Designing a nanobody against a BON domain-containing protein

A glutamine on a target helix stands out at this site, its amide able both to donate and to accept hydrogen bonds. The target is a BON domain-containing protein from a Planctomycetales bacterium, and the binder is a nanobody. All structures and binding effects here are computed, and none has been tested by experiment.

Target sequence: MTTHTDDAQSANLVRQTIDGSQLQAWSRAIDVKCEQGTATLRGTLPSYYYKQLLQTLIRDLPGIKRVDNFVEVRTK

Starting nanobody: QVQLQESGGGLVQPGGSLRLSCAASGTSSSLYVMGWYRQAPGKERELVASITSNDITTYAESVEGRFTISRDNVKNTLYLQMNSLKPEDTAMYYCRDFVNQSWGQGTQVTVSS

The two are predicted to dock like this:
């Protein structure tokens, strides 16, 4: 693939970035949907620090123009 | 942390080729999502190419068909093969690890007639 990043590629990129980061332990708790450069994130994380980290990791990825971060924070 | 060191830059004539290398080292070194950026004098850094752990690649339109990003997981090294170089490709080239949010220090590529 040598051209435009499509939605499936963007979702894969987001997923791999989460899986390689310190967010790996919560990977199954984060749902990712990518549509035309918008990454929509849903699910649950244990702190605002991790929610912000998720935003930071994703917003600069190739092909990502906007991040809609709807992840809920549950501190237990 | 991950440390990134670029090499392979230099002076080359238009139409020439160079291969850049980015060696990754550190206790948690992983080449999950990597990229090459460049910064020409007076301009902002721009993405040139990226690659994932399952080898999905992207390229800037200005380099498509001329540059190839690749990775050697045994050597923990990222590469950028640059063919058909143009004066407009003159820049400092930087390696980026998106997962660890690390930058290399850069290697200069100068294309002049």
């Amino acid at each position: 693939m040598t051209t435009h990043t499509d939605d499936a590629q963007s979702a894969n990129l987001v997923r791999q970035t989460i899986d390689g980061s310190q967010l790996q332990a919560w990977s199954r708790a984060i749902d990712v949907k990518c549509e035309q450069g918008t990454a929509t994130l849903r699910g649950t994380l244990p702190s605002y620090y991790y929610k912000q980290l998720l935003q930071t990791l994703i917003r600069d990825l190739p092909g990502i123009k906007r991040v809609d971060n709807f992840v809920e924070v549950r501190t237990k | 942390q991950v440390q990134l060191q670029e090499s392979g830059g230099g002076l080359v004539q238009p139409g020439g080729s160079l291969r850049l290398s980015c060696a990754a080292s550190g206790t948690s070194s992983s080449l999950y999502v990597m990229g090459w950026y460049r910064q020409a004098p007076g301009k902002e850094r721009e993405l040139v190419a990226s690659i994932t752990s399952n080898d999905i690649t992207t390229y800037a339109e200005s380099v498509e068909g001329r540059f190839t990003i690749s990775r050697d997981n045994v050597k923990n090294t990222l590469y950028l093969q640059m063919n058909s170089l143009k004066p407009e490709d003159t820049a400092m080239y930087y390696c980026r690890d998106f997962v660890n949010q690390s930058w290399g220090q850069g290697t200069q590529v100068t294309v002049s007639s």

Numbering is sequential along each chain, not by an antibody scheme. In the starting design, our first baseline, binder Ser53 and Asn54 hydrogen-bond to that glutamine, target Gln16. Each round makes one swap in the baseline, the best design so far.

Round 1 changes Ile56 to Lys in CDR2, and predicted binding is about the same. Isoleucine rests against target Gln9, whereas lysine only grazes target Asn12. Binder Thr52 gains packing with target Gln16, which may offset the loss. The baseline keeps Ile56.

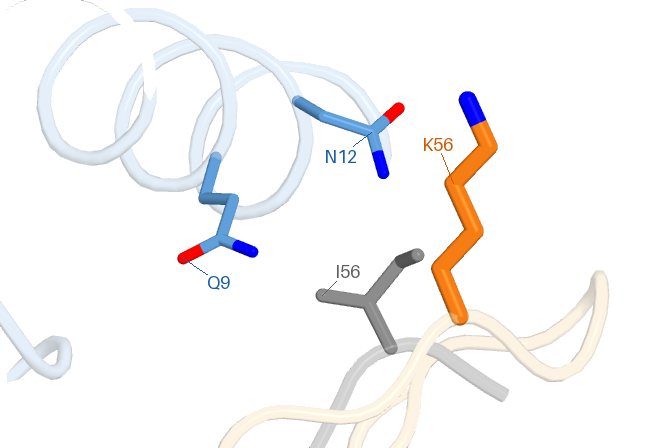
Ile56 to Lys, with the old side chain in gray, the new one in orange, and target Gln9 and Asn12 in blue. In every panel, a dashed line is a polar contact in that particular model; the text follows the consensus of the predictions, so the two can differ.

Round 2 swaps Thr52 to Gly in CDR2 and is predicted to boost binding. Threonine only brushes target Asn12, Leu13 and Gln16, and glycine still skims the latter two. Elsewhere, binder Ser53 now packs against target Gln16, and binder Thr58 against target Thr5. Removing the side chain may let the loop settle closer. Gly52 enters the baseline.

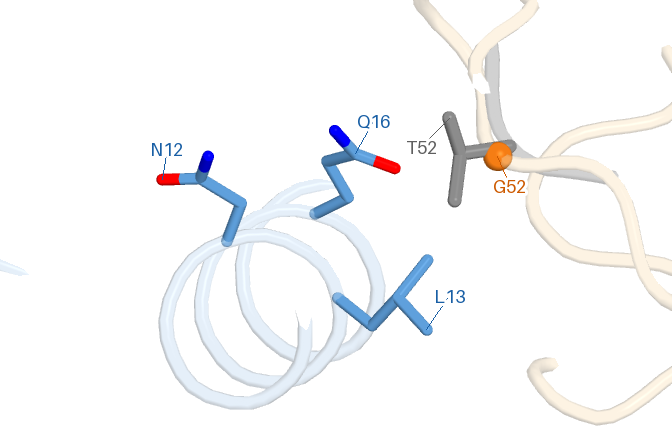
Thr52 to Gly, with target Asn12, Leu13 and Gln16.

In round 3, Thr57 to Ile in CDR2, the design is predicted to bind worse. Either residue makes only glancing contact with target Gln9, but binder Ser53 loses its packing against target Gln16, suggesting an indirect effect through the loop. Thr57 stays.

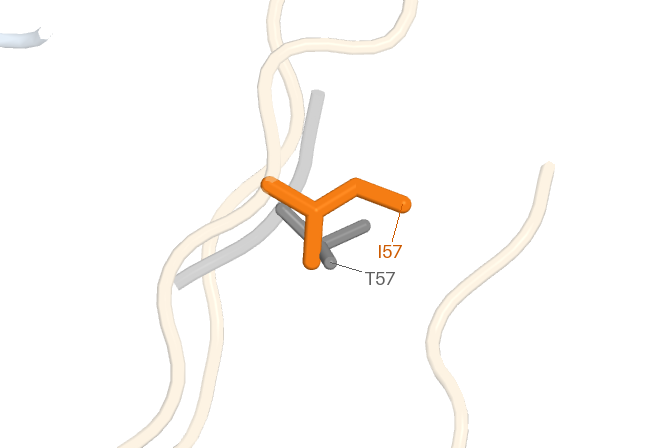
Thr57 to Ile, with no target residue close enough to draw.

Round 4 takes Val99 to Asn in CDR3, and the predicted effect is strongly negative. Valine lies against target Thr17, Gly20 and Ser21, while the variant cannot be placed reliably on the target. A compact nonpolar group probably suits the surface left open by glycine, where an amide would be costly to bury. Val99 remains.

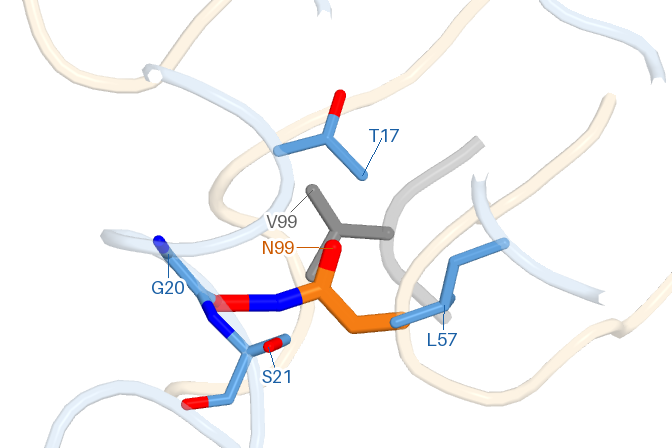
Val99 to Asn, with target Thr17, Gly20, Ser21 and Leu57.

Round 5, Val33 to Ser in CDR1, is expected to give a much weaker binder. Valine nestles against target Leu13 and Gln16, and with serine no dependable binding arrangement emerges. A small hydroxyl is likely a poor replacement for methyl groups beside a leucine. The baseline retains Val33.

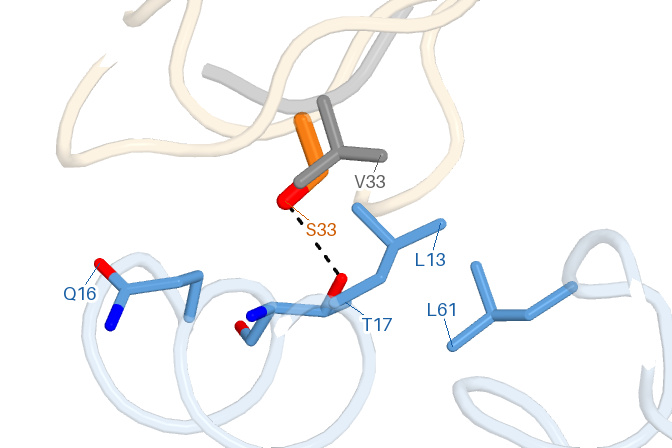
Val33 to Ser, with target Leu13, Gln16, Thr17 and Leu61.

Round 6 changes Tyr32 to His in CDR1, with little predicted effect. Both rings lie against target Gly20. Binder Ser53 loses a hydrogen bond to target Gln16, and binder Ile56 its packing with target Gln9, at no evident net cost. The swap is not carried forward.

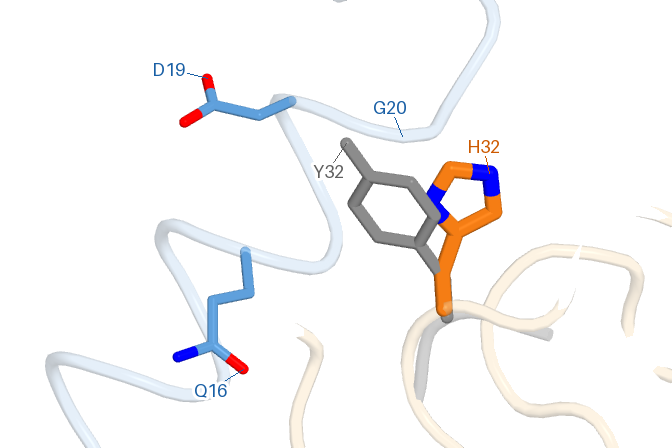
Tyr32 to His, with target Gln16, Asp19 and Gly20.

In round 7, Asn54 to Leu in CDR2 is predicted to diminish binding sharply. Asparagine hydrogen-bonds to target Gln16. Leucine is similar in size, but its side chain cannot form that bond and hardly meets the glutamine. Binder Ile56 also loses its packing with target Gln9. The position appears to need a polar group, and Asn54 stays.

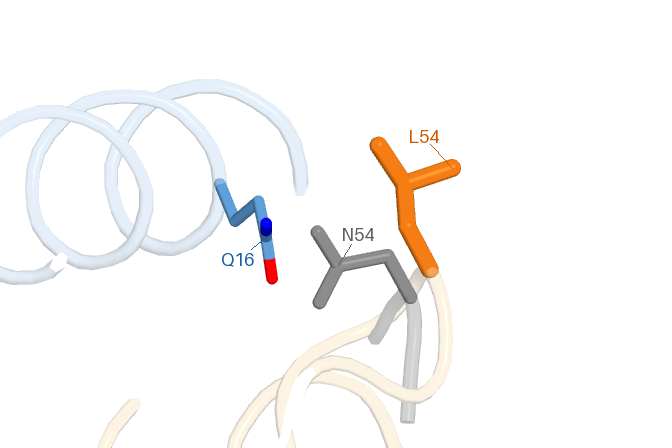
Asn54 to Leu, with target Gln16.

Round 8 swaps Ser50 to Arg in CDR2, and the variant is predicted to bind far worse. Serine sits against target Pro62, whereas arginine leaves the model without a convincing complex. There is probably too little room for a long, charged side chain. Ser50 is retained.

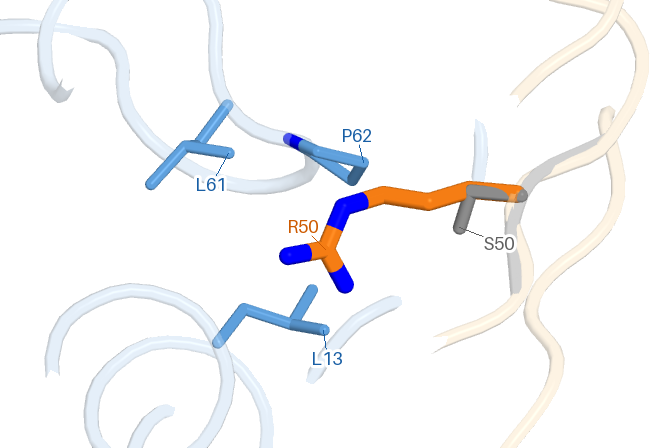
Ser50 to Arg, with the variant laid onto the earlier design's pose beside target Leu13, Leu61 and Pro62.

For round 9, Phe98 to Asn in CDR3, the predicted effect is large and negative. The phenyl ring spans target loop residues Asp60, Leu61 and Pro62, and without it the nanobody's placement is uncertain. A short polar amide presumably cannot replace a broad hydrophobic face against leucine and proline. The baseline is unchanged.

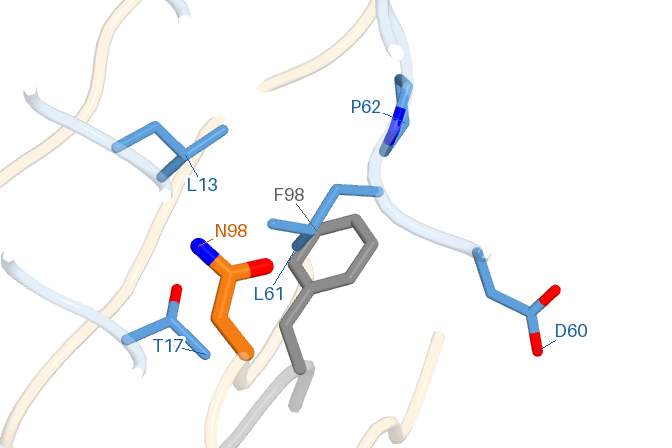
Phe98 to Asn, with target Leu13, Thr17, Asp60, Leu61 and Pro62.

Round 10 takes Thr58 to Ser in CDR2, and the result is expected to be a stronger binder. Threonine packs against target Thr5, while serine hydrogen-bonds to it. Dropping the methyl group may free the hydroxyl to turn toward its partner. Ser58 joins Gly52 in the baseline.

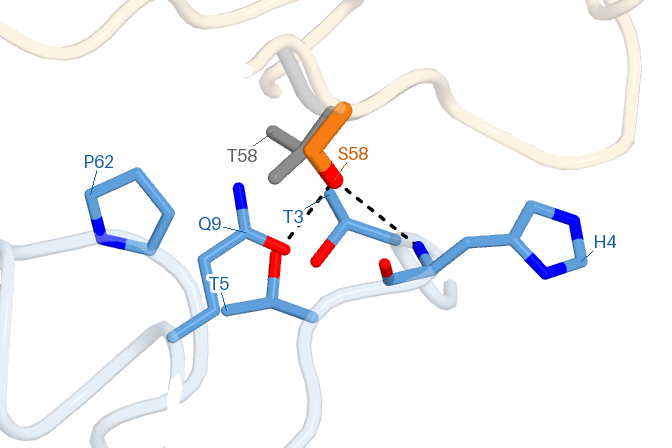
Thr58 to Ser, with target Thr3, His4, Thr5, Gln9 and Pro62.

Round 11, Ser53 to Gln in CDR2, is predicted to diminish binding greatly. Serine fits against target Gln16 and hydrogen-bonds to it through both backbone and side chain. The variant has no well-defined bound position, perhaps because the longer side chain cannot keep that close geometry. Ser53 remains.

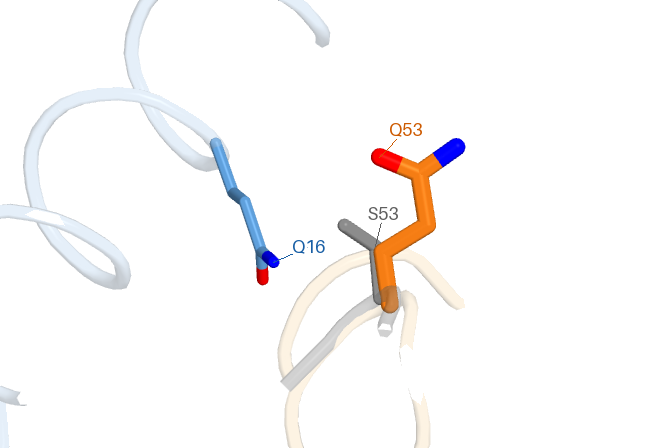
Ser53 to Gln, with target Gln16.

Round 12 repeats Thr57 to Ile on the updated baseline, and the design is predicted to bind much worse. Threonine's faint touch on target Gln9 gives way to no consistent contact. Binder Ile56 gains packing with target Leu13, but target Gln16 loses its packing with binder Val33 and its hydrogen bond to binder Asn54. In both backgrounds this swap disturbs contacts at the glutamine, so Thr57, which stays, may help shape the loop.

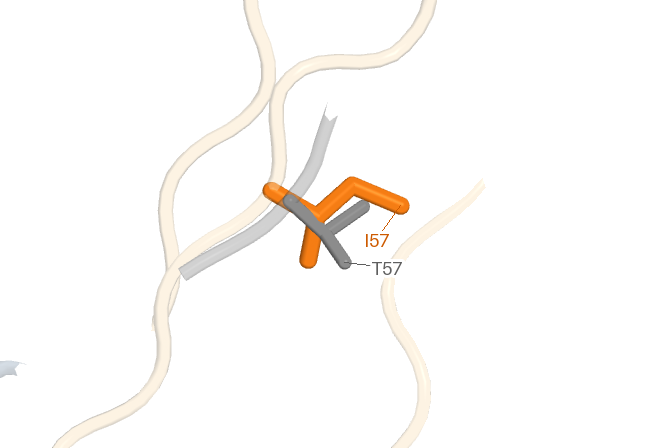
Thr57 to Ile, with no target residue near enough to show.

In round 13, Tyr32 to Ile in CDR1 leaves predicted binding essentially level. Tyrosine covers target Gly20, while isoleucine leans on target Gln16 instead. Together with the histidine result, this suggests a tolerant position that does not require a ring. The baseline keeps Tyr32.

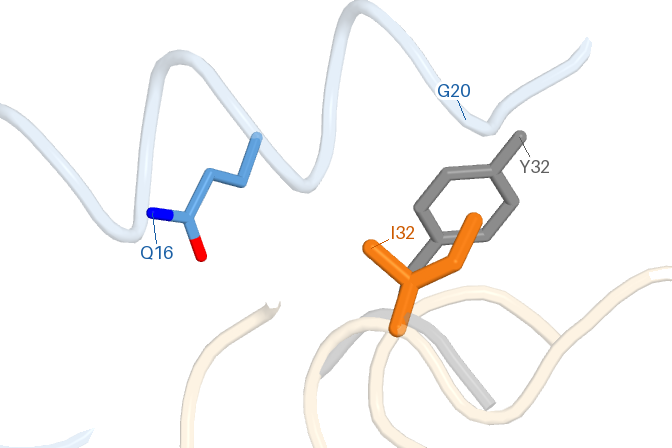
Tyr32 to Ile, with target Gln16 and Gly20.

Round 14 changes Asn54 to Asp in CDR2, and the predicted effect is positive. Both residues hydrogen-bond to target Gln16, so the contacts alone do not explain the gain. A carboxylate may accept that bond more strongly than an amide, which would also fit the poor showing of leucine. Asp54 is carried forward.

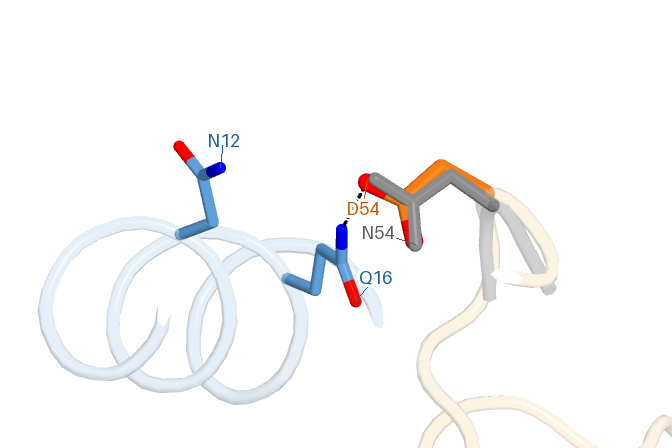
Asn54 to Asp, with target Asn12 and Gln16.

With Phe98 to Met in CDR3, the design in round 15 is expected to be a far weaker binder. The ring's fit against target Asp60, Leu61 and Pro62 gives way to an unreliable model of the complex. Methionine is nonpolar yet fares badly, as asparagine does, so the flat, rigid shape of the ring probably matters. Phe98 stays.

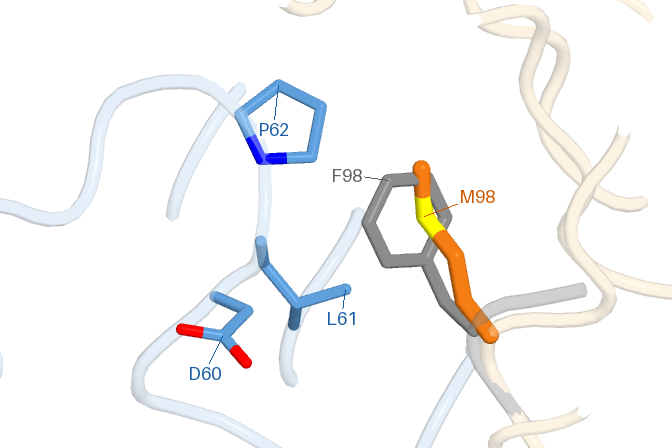
Phe98 to Met, with target Asp60, Leu61 and Pro62.

Round 16 swaps Ser53 to Thr in CDR2, and the predicted effect is roughly neutral. Threonine preserves the packing and the backbone and side-chain hydrogen bonds with target Gln16, likely because, unlike glutamine, it keeps a hydroxyl close to the backbone. The hydrogen bond from binder Ser58 to target Thr5, absent from the current baseline's model, reappears. Ser53 is kept.

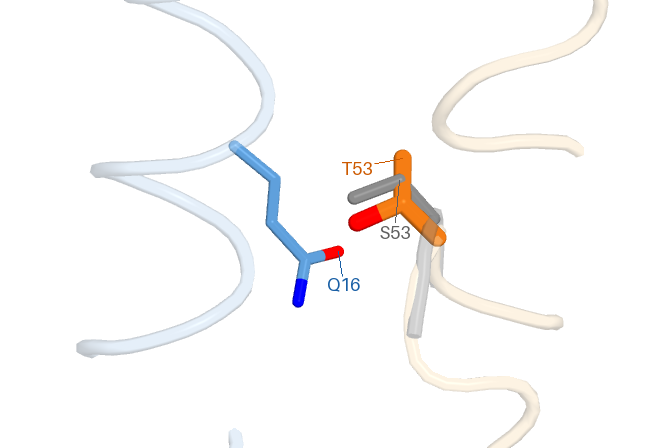
Ser53 to Thr, with target Gln16.

The best design overall comes from round 14 and combines Thr52 to Gly, Thr58 to Ser and Asn54 to Asp. It is predicted to bind far better than the start, and its interface is modeled with confidence. Its framework also meets the target's N-terminal loop: binder Glu61 forms a backbone-to-backbone hydrogen bond with target Thr2 and rests against target His4, while binder Leu47 contacts target Thr3 as well as Pro62.

Final nanobody: QVQLQESGGGLVQPGGSLRLSCAASGTSSSLYVMGWYRQAPGKERELVASIGSDDITSYAESVEGRFTISRDNVKNTLYLQMNSLKPEDTAMYYCRDFVNQSWGQGTQVTVSS

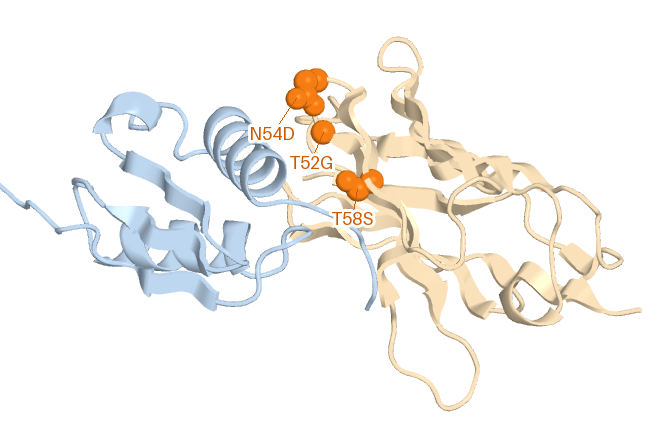
The whole final complex, with the target in pale blue, the binder in pale orange, and side chains that differ from the start as orange spheres.

For this target, the predictions favor short polar side chains around target Gln16: serine or threonine at binder position 53, and a hydrogen-bond acceptor at 54, where aspartate does best of those tried. In the same loop they favor glycine at 52, threonine at 57 and serine at 58, although the hydrogen bond from Ser58 comes and goes between models. They also favor well-fitted nonpolar groups, with binder Val33 against target Leu13 and Gln16, binder Val99 against target Thr17, Gly20 and Ser21, and the ring of binder Phe98 across target Asp60 to Pro62.

Binder positions 32 and 56 tolerate the alternatives tried. The swaps to avoid, by these predictions, are those that put polar residues at 33, 98 or 99, trade the ring at 98 for a flexible chain, replace the serine at 50 or 53 with a long side chain, or make 54 or 57 nonpolar.